# Mutating a minibinder against an archaeal tail terminator

Target, an archaeal tail terminator or possibly one domain of it: MEKEPIIIVQELLRSNLYDYNTSRTSSWIYPDFPKVNLGNESYPRVSVTDYDEPAKKMSVGTSNEMQSVNIDINVWIKSGLIYERDDEQFEGAKLRDAIAREIVDVLRTMQDVMAVSGLHNYERIGMKSINSEVPEGILRKQITVRFQRPVIRA

Starting minibinder, 73 residues: MARRYLKFLRQLVKELLEFIRRNPNLNRSSFERFVRRFFERHRSEVPLSESERSEIIDRLWRTLVFVFGLSDS

Structure prediction before any mutation:
């Protein structure tokens, strides 16, 4: 295994998500968890963080194991900022939900690519809007996905 | 874009991965030709505009460069 699961997901999203902020050239998808209100030019933003579960045996009496890898993907929106896509305006909850939907669609479409990279059995296990623990004026939606990764011993 | 095309795009990705297995030194030109042939085969079922086709091609190429270490030149 050469690449970390969050890097695989991060780069897949970086390659495939539409950035509604058309004025920026830097990435908007990071392995961070912003706890403060960023400047307007930093929104919308996507964070990718992982959460592992203990490895489980896949067969009786062997060293073959599959490790569950959980990844939290958070969409961060600053209320009041208006973006346009195809002559339609996006702001607030509408923007948050449009980005979240595209994330789900990208991951579903690219399941076999992720499997080639070692992340098998893609599953979306949760999606929720989070109104607490966010800076004032910021909207957040969290998508949790799970993969199975084989533990391989030489 | 429309969720009804998700099965079509997943099929494209599956065929693309098989194509890469046969052509490990794939360049952008032959990749694009393969994908456009796939779009033409399914034109009546999944009508995509040229801008939609170009966007899908660009996104897929960036993905393949990352996953397989392909060269842009």
């Amino acid at each position: 295994m050469e690449k970390e699961p969050i890097i695989i997901v991060q780069e897949l999203l970086r390659s495939n998500l539409y950035d509604y902020n058309t004025s920026r050239t830097s990435s908007w998808i990071y392995p961070d968890f912003p706890k403060v209100n960023l400047g307007n030019e930093s929104y919308p933003r996507v964070s990718v963080t992982d959460y592992d579960e203990p490895a489980k045996k896949m067969s009786v009496g062997t060293s073959n194991e599959m490790q569950s890898v959980n990844i939290d993907i958070n969409v961060w929106i600053k209320s009041g900022l208006i973006y346009e896509r195809d002559d339609e305006q996006f702001e607030g909850a509408k923007l948050r939900d449009a980005i979240a939907r595209e994330i789900v669609d990208v991951l579903r479409t690219m399941q076999d690519v992720m499997a080639v990279s070692g992340l098998h059995n893609y599953e979306r296990i949760g999606m929720k809007s989070i109104n607490s623990e966010v800076p004032e004026g910021i909207l957040r939606k969290q998508i949790t996905v799970r993969f199975q990764r084989p533990v391989i011993r030489a | 874009m429309a969720r009804r095309y998700l099965k079509f795009l997943r099929q494209l990705v599956k065929e693309l991965l098989e194509f890469i297995r046969r052509n490990p030194n794939l360049n952008r030109s032959s990749f694009e030709r393969f994908v456009r042939r796939f779009f033409e085969r399914h034109r009546s079922e999944v009508p995509l505009s040229e801008s939609e086709r170009s966007e899908i091609i660009d996104r897929l190429w960036r993905t393949l460069v990352f996953v397989f270490g392909l060269s842009d030149s």

The site is mostly helical. Binder helix 1 lies along the target stretch from D105 to V116, where charged and hydrophobic side chains mix. Binder helix 3 meets part of that stretch and also target K3, I8, E11, S15 and N16.

All structures here, and every verdict on whether a mutation helps or harms binding, come from computation rather than measurement. Each round mutates the reference, the best design so far.

## Round 1: R10->F/L17->T

Binder R10 rests against target Q111, and binder L17 against target D112 and V116. The calculation strongly disfavors the pair. The variant has no reliable placement, so its contacts are unknown and either mutation could be responsible.

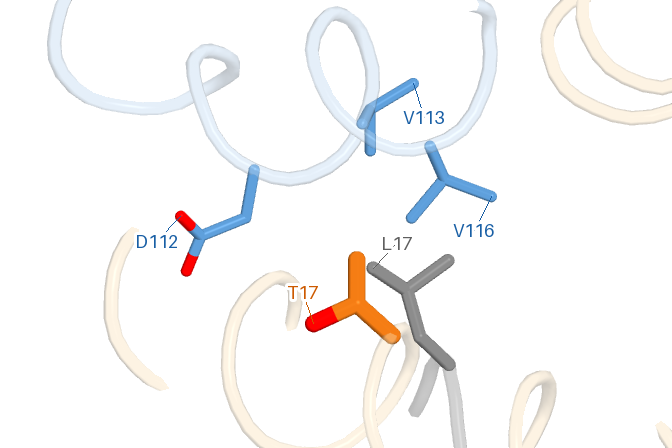
L17->T beside target D112, V113 and V116, with the old side chain gray, the new one orange and target residues blue. Each close-up shows one of several predicted models, with close polar atoms joined by dashes; only those that persist from model to model count as bonds in the text.

## Round 2: V13->I/R59->K

Binder V13 only grazes target T109, M110 and V113. Binder R59 hydrogen-bonds to the backbone of target N16, close to the positive target R85. The modelled interaction gets stronger, and this variant becomes the reference.

I13 now sits against target T109 and M110, while K59 keeps the hydrogen bond without the close like charge. Binder L6 leaves target D105 and, along with binder L9, meets target T109. Fuller packing from isoleucine's extra carbon and reduced repulsion may both contribute.

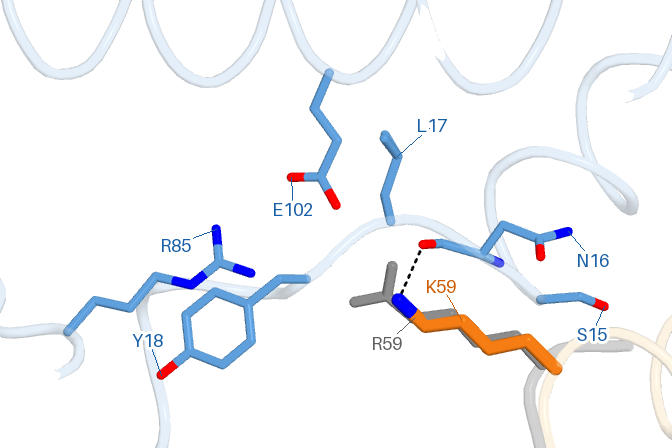
R59->K with target S15, N16, L17, Y18, R85 and E102.

## Round 3: K14->R/F68->R

Binder K14 touches target D112, and binder F68 touches target V116. These mutations are predicted to destabilize the complex greatly.

R14 forms a salt bridge with target D112 and R68 still reaches target V116, but binder L6 loses target T109. Placing a charge against a hydrophobic valine plausibly costs more than the bridge returns.

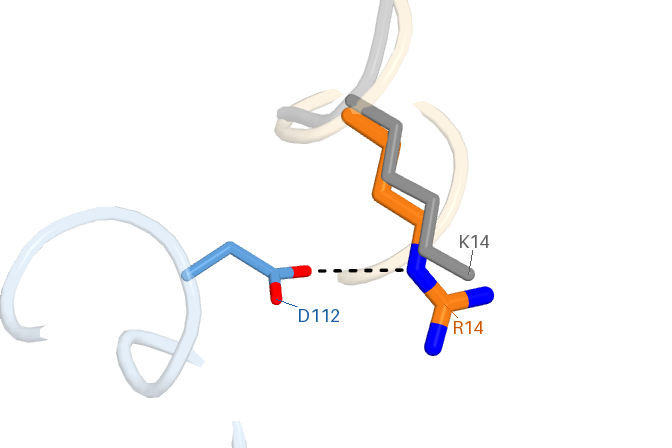
K14->R with target D112.

## Round 4: Y5->M/S30->E

Neither Y5 in binder helix 1 nor S30 in helix 2 has a lasting target contact. The calculation favors the pair, and both mutations join the reference.

The new side chains also stay off the target, but binder M1 now lies against target D105 and makes a backbone hydrogen bond to it. The effect may be indirect, through a settling of the binder's N-terminus.

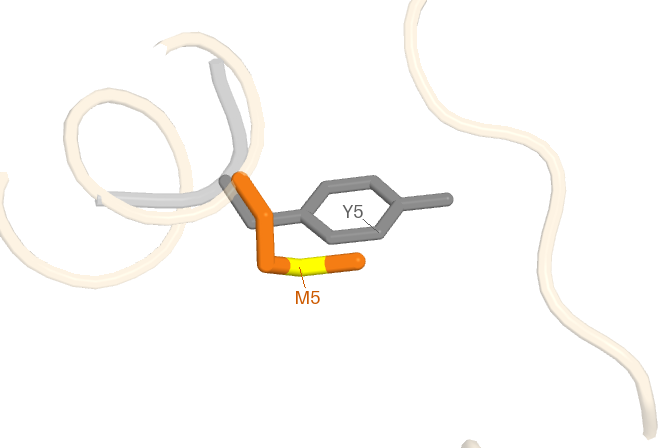
Y5->M, with no target residue near enough to draw.

## Round 5: L6->M/K14->R

Binder L6 leans on target R108 and T109, and binder K14 on target D112. The modelled interaction gets weaker.

M6 contacts target D105 and R108, R14 hardly reaches target D112, and binder M1 loses its hold on target D105. A flexible methionine may fit here less well than a branched leucine.

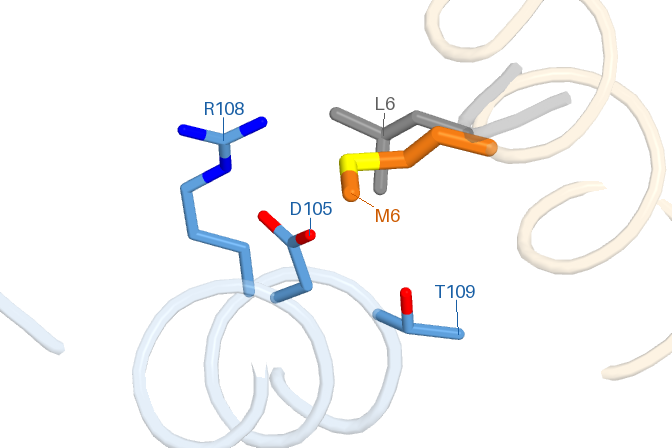
L6->M with target D105, R108 and T109.

## Round 6: L6->M/R37->G

Binder L6, against target R108 and T109, now changes together with R37, a helix 2 residue with no stable target contact. The variant is disfavored by the calculation.

M6 again trades target T109 for D105. Glycine can also loosen a helix, so the cost may be shared.

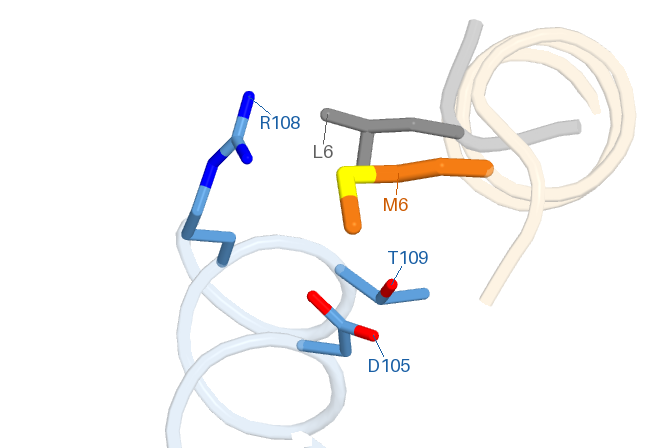
L6->M beside target D105, R108 and T109.

## Round 7: L6->M/S51->A

The same replacement beside target R108 and T109 is paired with one at binder S51, which lies off the interface in helix 3. The prediction is a less stable complex.

M6 touches target D105, R108 and T109, so losing T109 cannot be the whole explanation. Setbacks with three different partner mutations suggest that leucine's shape matters, although L6->M is never tested alone.

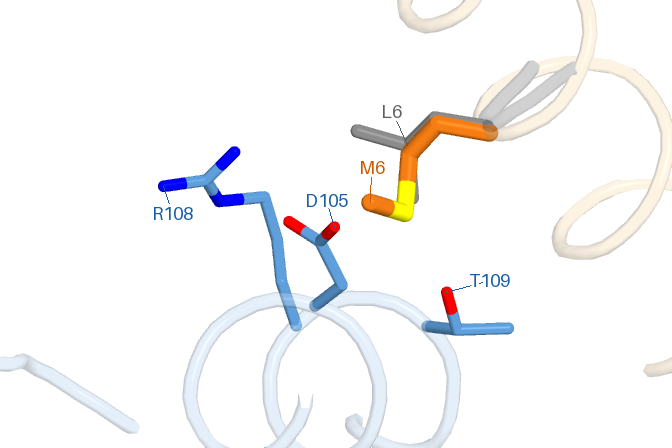
Target D105, R108 and T109 around L6->M.

## Round 8: M1->L/L6->V

Binder M1 holds target D105, and binder L6 meets target R108 and T109. With both replaced, the modelled interaction weakens.

L1 makes no lasting contact, V6 touches target D105 and R108, and binder L60 loses target M110. Valine may be too short to stand in for leucine, and the released terminus may add to the loss.

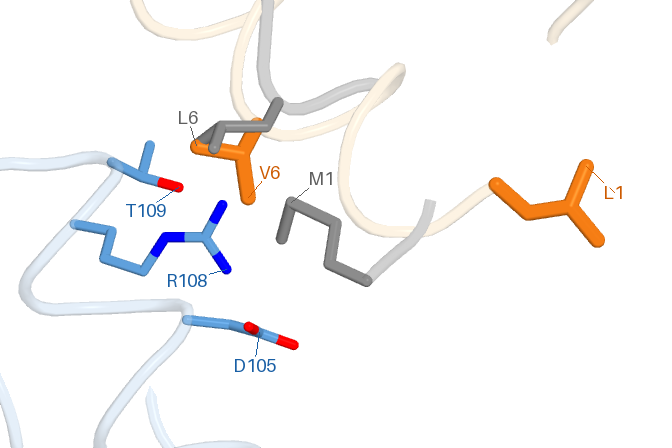
L6->V and M1->L with target D105, R108 and T109.

## Round 9: L60->Q/F68->Y

In binder helix 3, L60 lies against target M110, while F68 now only brushes target V116. The calculation disfavors this pair by a wide margin.

Q60 hydrogen-bonds to target N16, and Y68 rests on target V116. However, binder L6 and I13 lose target T109, and binder T63 loses target L12. A new polar contact seems a poor exchange for so much packing.

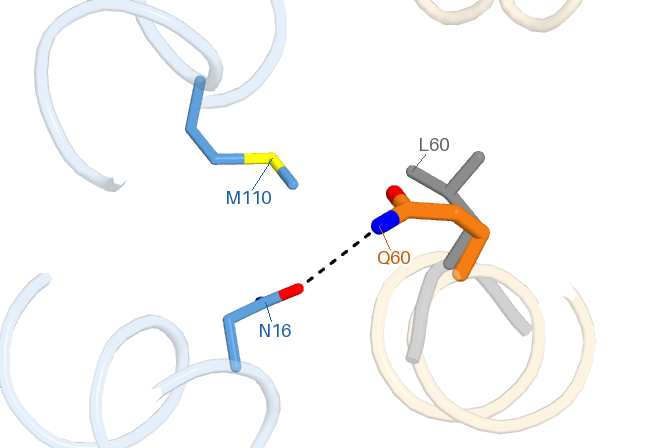
L60->Q with target N16 and M110.

## Round 10: I13->D/K14->R

Binder I13 covers target T109 and M110, and binder K14 touches target D112. The mutations are predicted to destabilize the complex.

D13 contacts target V113 instead, as does binder L17. R14 forms a salt bridge with target D112, while binder M1 loses its hydrogen bond. The likely cost is a charged aspartate shedding water in a largely nonpolar spot.

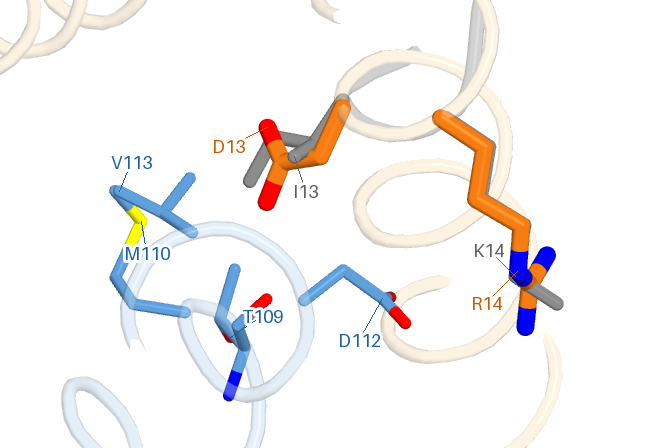
I13->D and K14->R with target T109, M110, D112 and V113.

## Round 11: M1->H/L17->Y

Binder M1 engages target D105, and binder L17 sits against target D112 and V116. The modelled interaction gets much weaker.

No dependable bound arrangement emerges. Tyrosine may be too bulky for leucine's place, but there are no contacts to confirm this or to clear the histidine.

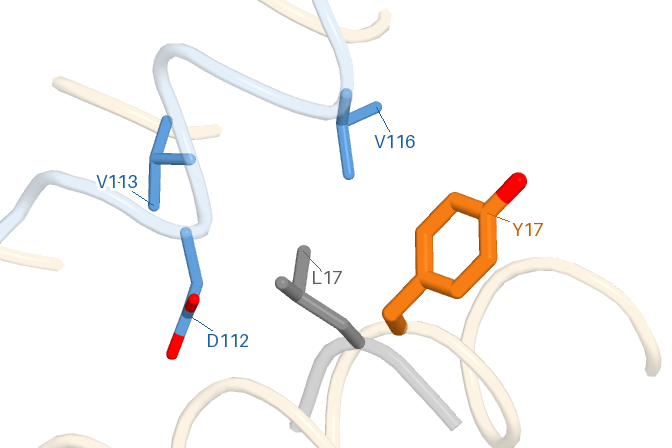
L17->Y with target D112, V113 and V116.

## Round 12: L6->R/F66->L

Binder L6 touches target R108 and T109, while the ring of binder F66 spans target K3, I8 and E11. A large destabilization is predicted.

R6 keeps leucine's neighbors but brings positive charge close to target R108. L66 retains target E11 and makes a backbone hydrogen bond with target K3, yet misses target I8. Binder M1 also loses target D105, and binder T63 loses target L12. Repulsion and reduced hydrophobic coverage are both plausible causes.

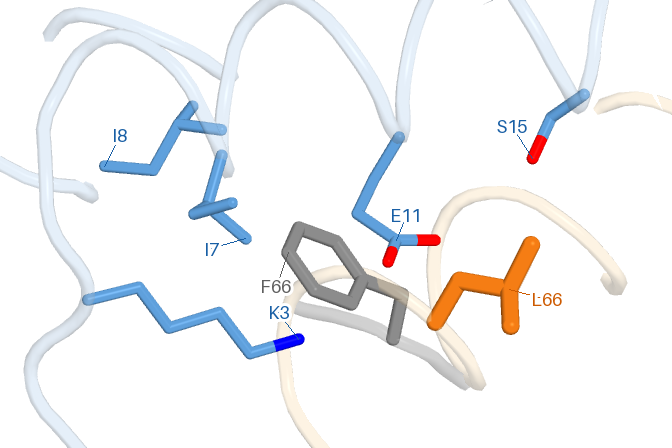
F66->L with target K3, I7, I8, E11 and S15.

## Round 13: R10->A/L17->E

In the reference, binder R10 lies along target Q111 and forms a salt bridge with target D112. Binder L17 meets target D112 and V116. The pair is heavily disfavored by the calculation.

The binder cannot be placed with confidence. Chemistry suggests a reason: the mutations remove a positive partner of target D112 and put a negative charge beside it.

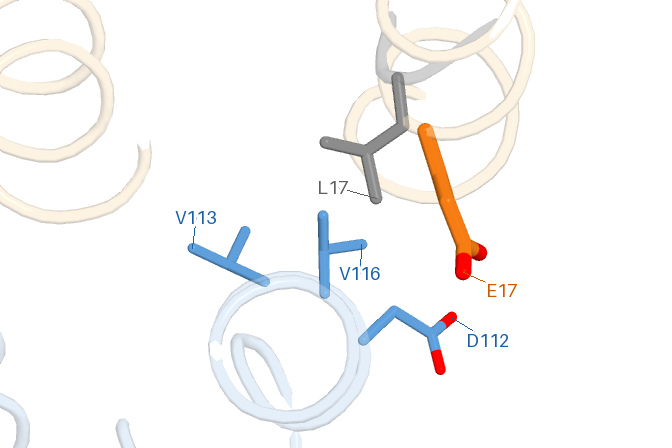
L17->E with target D112, V113 and V116.

## Round 14: R10->W/V67->Y

Binder R10 engages target Q111 and D112, whereas binder V67 only skims target K3, V113, V116 and S117. The modelled interaction weakens sharply.

Again there is no trustworthy pose to read. Tryptophan cannot form arginine's salt bridge, and tyrosine may need more room than valine leaves.

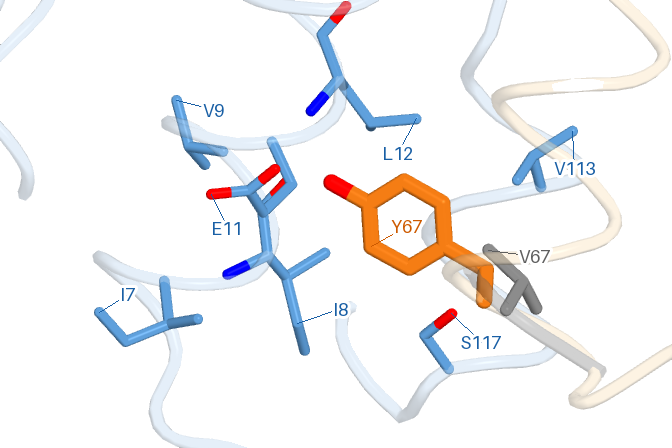
V67->Y, laid onto the earlier design's pose, with target I7, I8, V9, E11, L12, V113 and S117.

## Round 15: M1->I/K14->R

Binder M1 contacts target D105, and binder K14 contacts target D112. Predicted binding is essentially unchanged, and the reference stays.

I1 preserves both the packing and the backbone hydrogen bond. R14 forms a salt bridge with target D112, while binder T63 loses target L12. K14->R therefore looks tolerable, which points toward its partner mutations in rounds 3, 5 and 10.

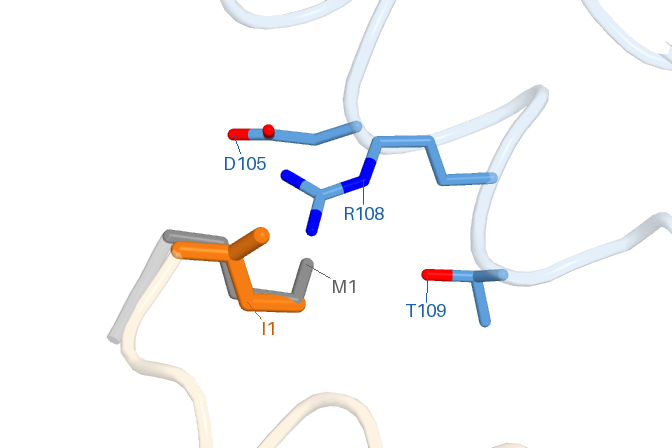
M1->I with target D105, R108 and T109.

## Round 16: L9->V/V67->F

Binder L9 rests on target T109, and binder V67 lightly touches target K3, V113, V116 and S117. The calculation comes out strongly against the variant.

V9 keeps target T109, and F67 reaches target I8, L12, V113 and S117. Yet binder M1 loses target D105, and binder T63 loses target L12. The ring may wedge the binder out of position, as tyrosine might in round 14, so local gains in contact can mislead.

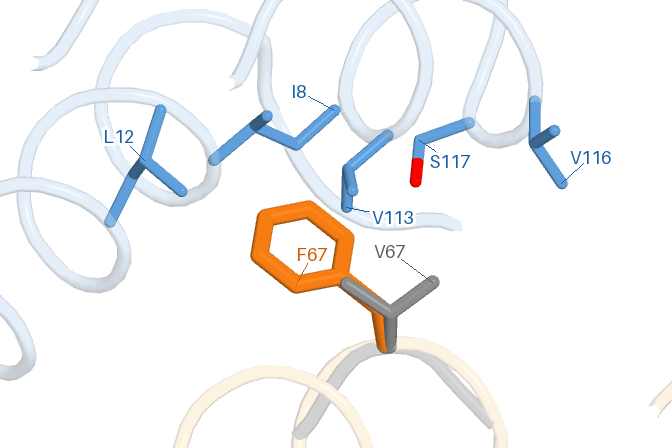
V67->F with target I8, L12, V113, V116 and S117.

## Round 17: L6->N/T63->Y

Binder L6 meets target R108 and T109. Binder T63 touches target L12 and hydrogen-bonds to target N16. The complex is predicted to be far less stable.

No reliable pose is available to explain this. Asparagine gives up nonpolar surface, and tyrosine probably overfills a space suited to threonine.

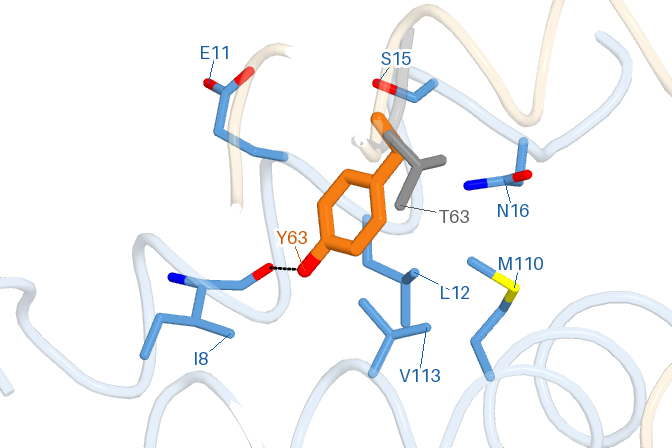
T63->Y with target I8, E11, L12, S15, N16, M110 and V113.

## Round 18: K59->R/R62->K

Binder K59 and R62 hydrogen-bond to the backbones of target N16 and S15, respectively. The modelled interaction holds about level, and the reference is kept.

R59 retains its bond but again approaches target R85, while K62 only grazes target S15. Both positions seem to accept either basic residue. This hints, without proving it, that V13->I matters more than R59->K in round 2.

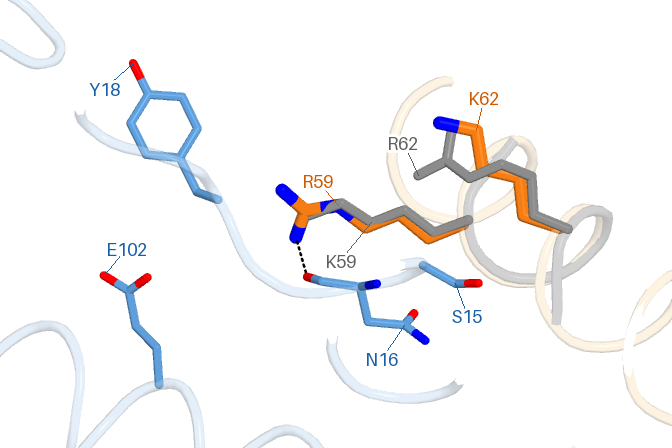
K59->R and R62->K with target S15, N16, Y18 and E102.

## The resulting design

The best design is the round 4 variant, carrying Y5->M/V13->I/S30->E/R59->K. Its modelled interaction is much stronger than that of the starting design, and its interface is predicted with confidence.

Final sequence: MARRMLKFLRQLIKELLEFIRRNPNLNRSEFERFVRRFFERHRSEVPLSESERSEIIDKLWRTLVFVFGLSDS

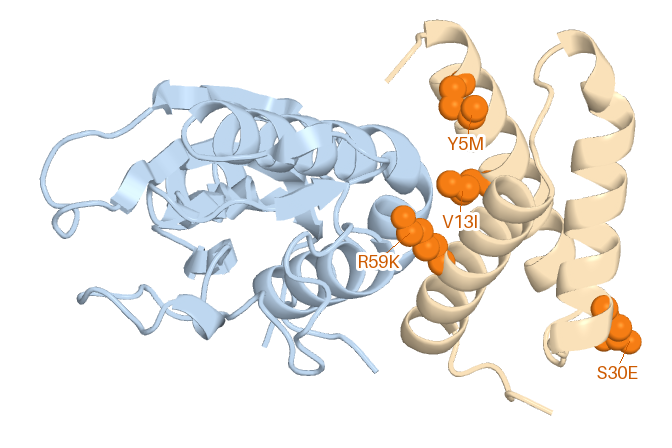
The whole final complex, with the target pale blue, the binder pale orange and side chains that differ from the start as orange spheres.

## What this target wants from a binder

Because mutations come in pairs, preferences at single positions are inferences. On binder helix 1, the predictions favor aliphatic side chains: L6, L9 and I13 over target R108, T109 and M110, and L17 against target D112 and V116. Binder R10 supplies a positive partner for target D112, and the binder's N-terminus rests on target D105.

On binder helix 3, they favor hydrophobic L60 against target M110, small hydrogen-bonding T63 by target L12 and N16, and aromatic F66 across target K3, I8 and E11. Long basic residues suit binder positions 59 and 62, near target N16 and S15.

The predictions disfavor variants with charged or polar replacements at binder positions 6, 13, 17, 60 and 68, or with large rings at 63 and 67. Even methionine or valine in place of binder L6 looks best avoided.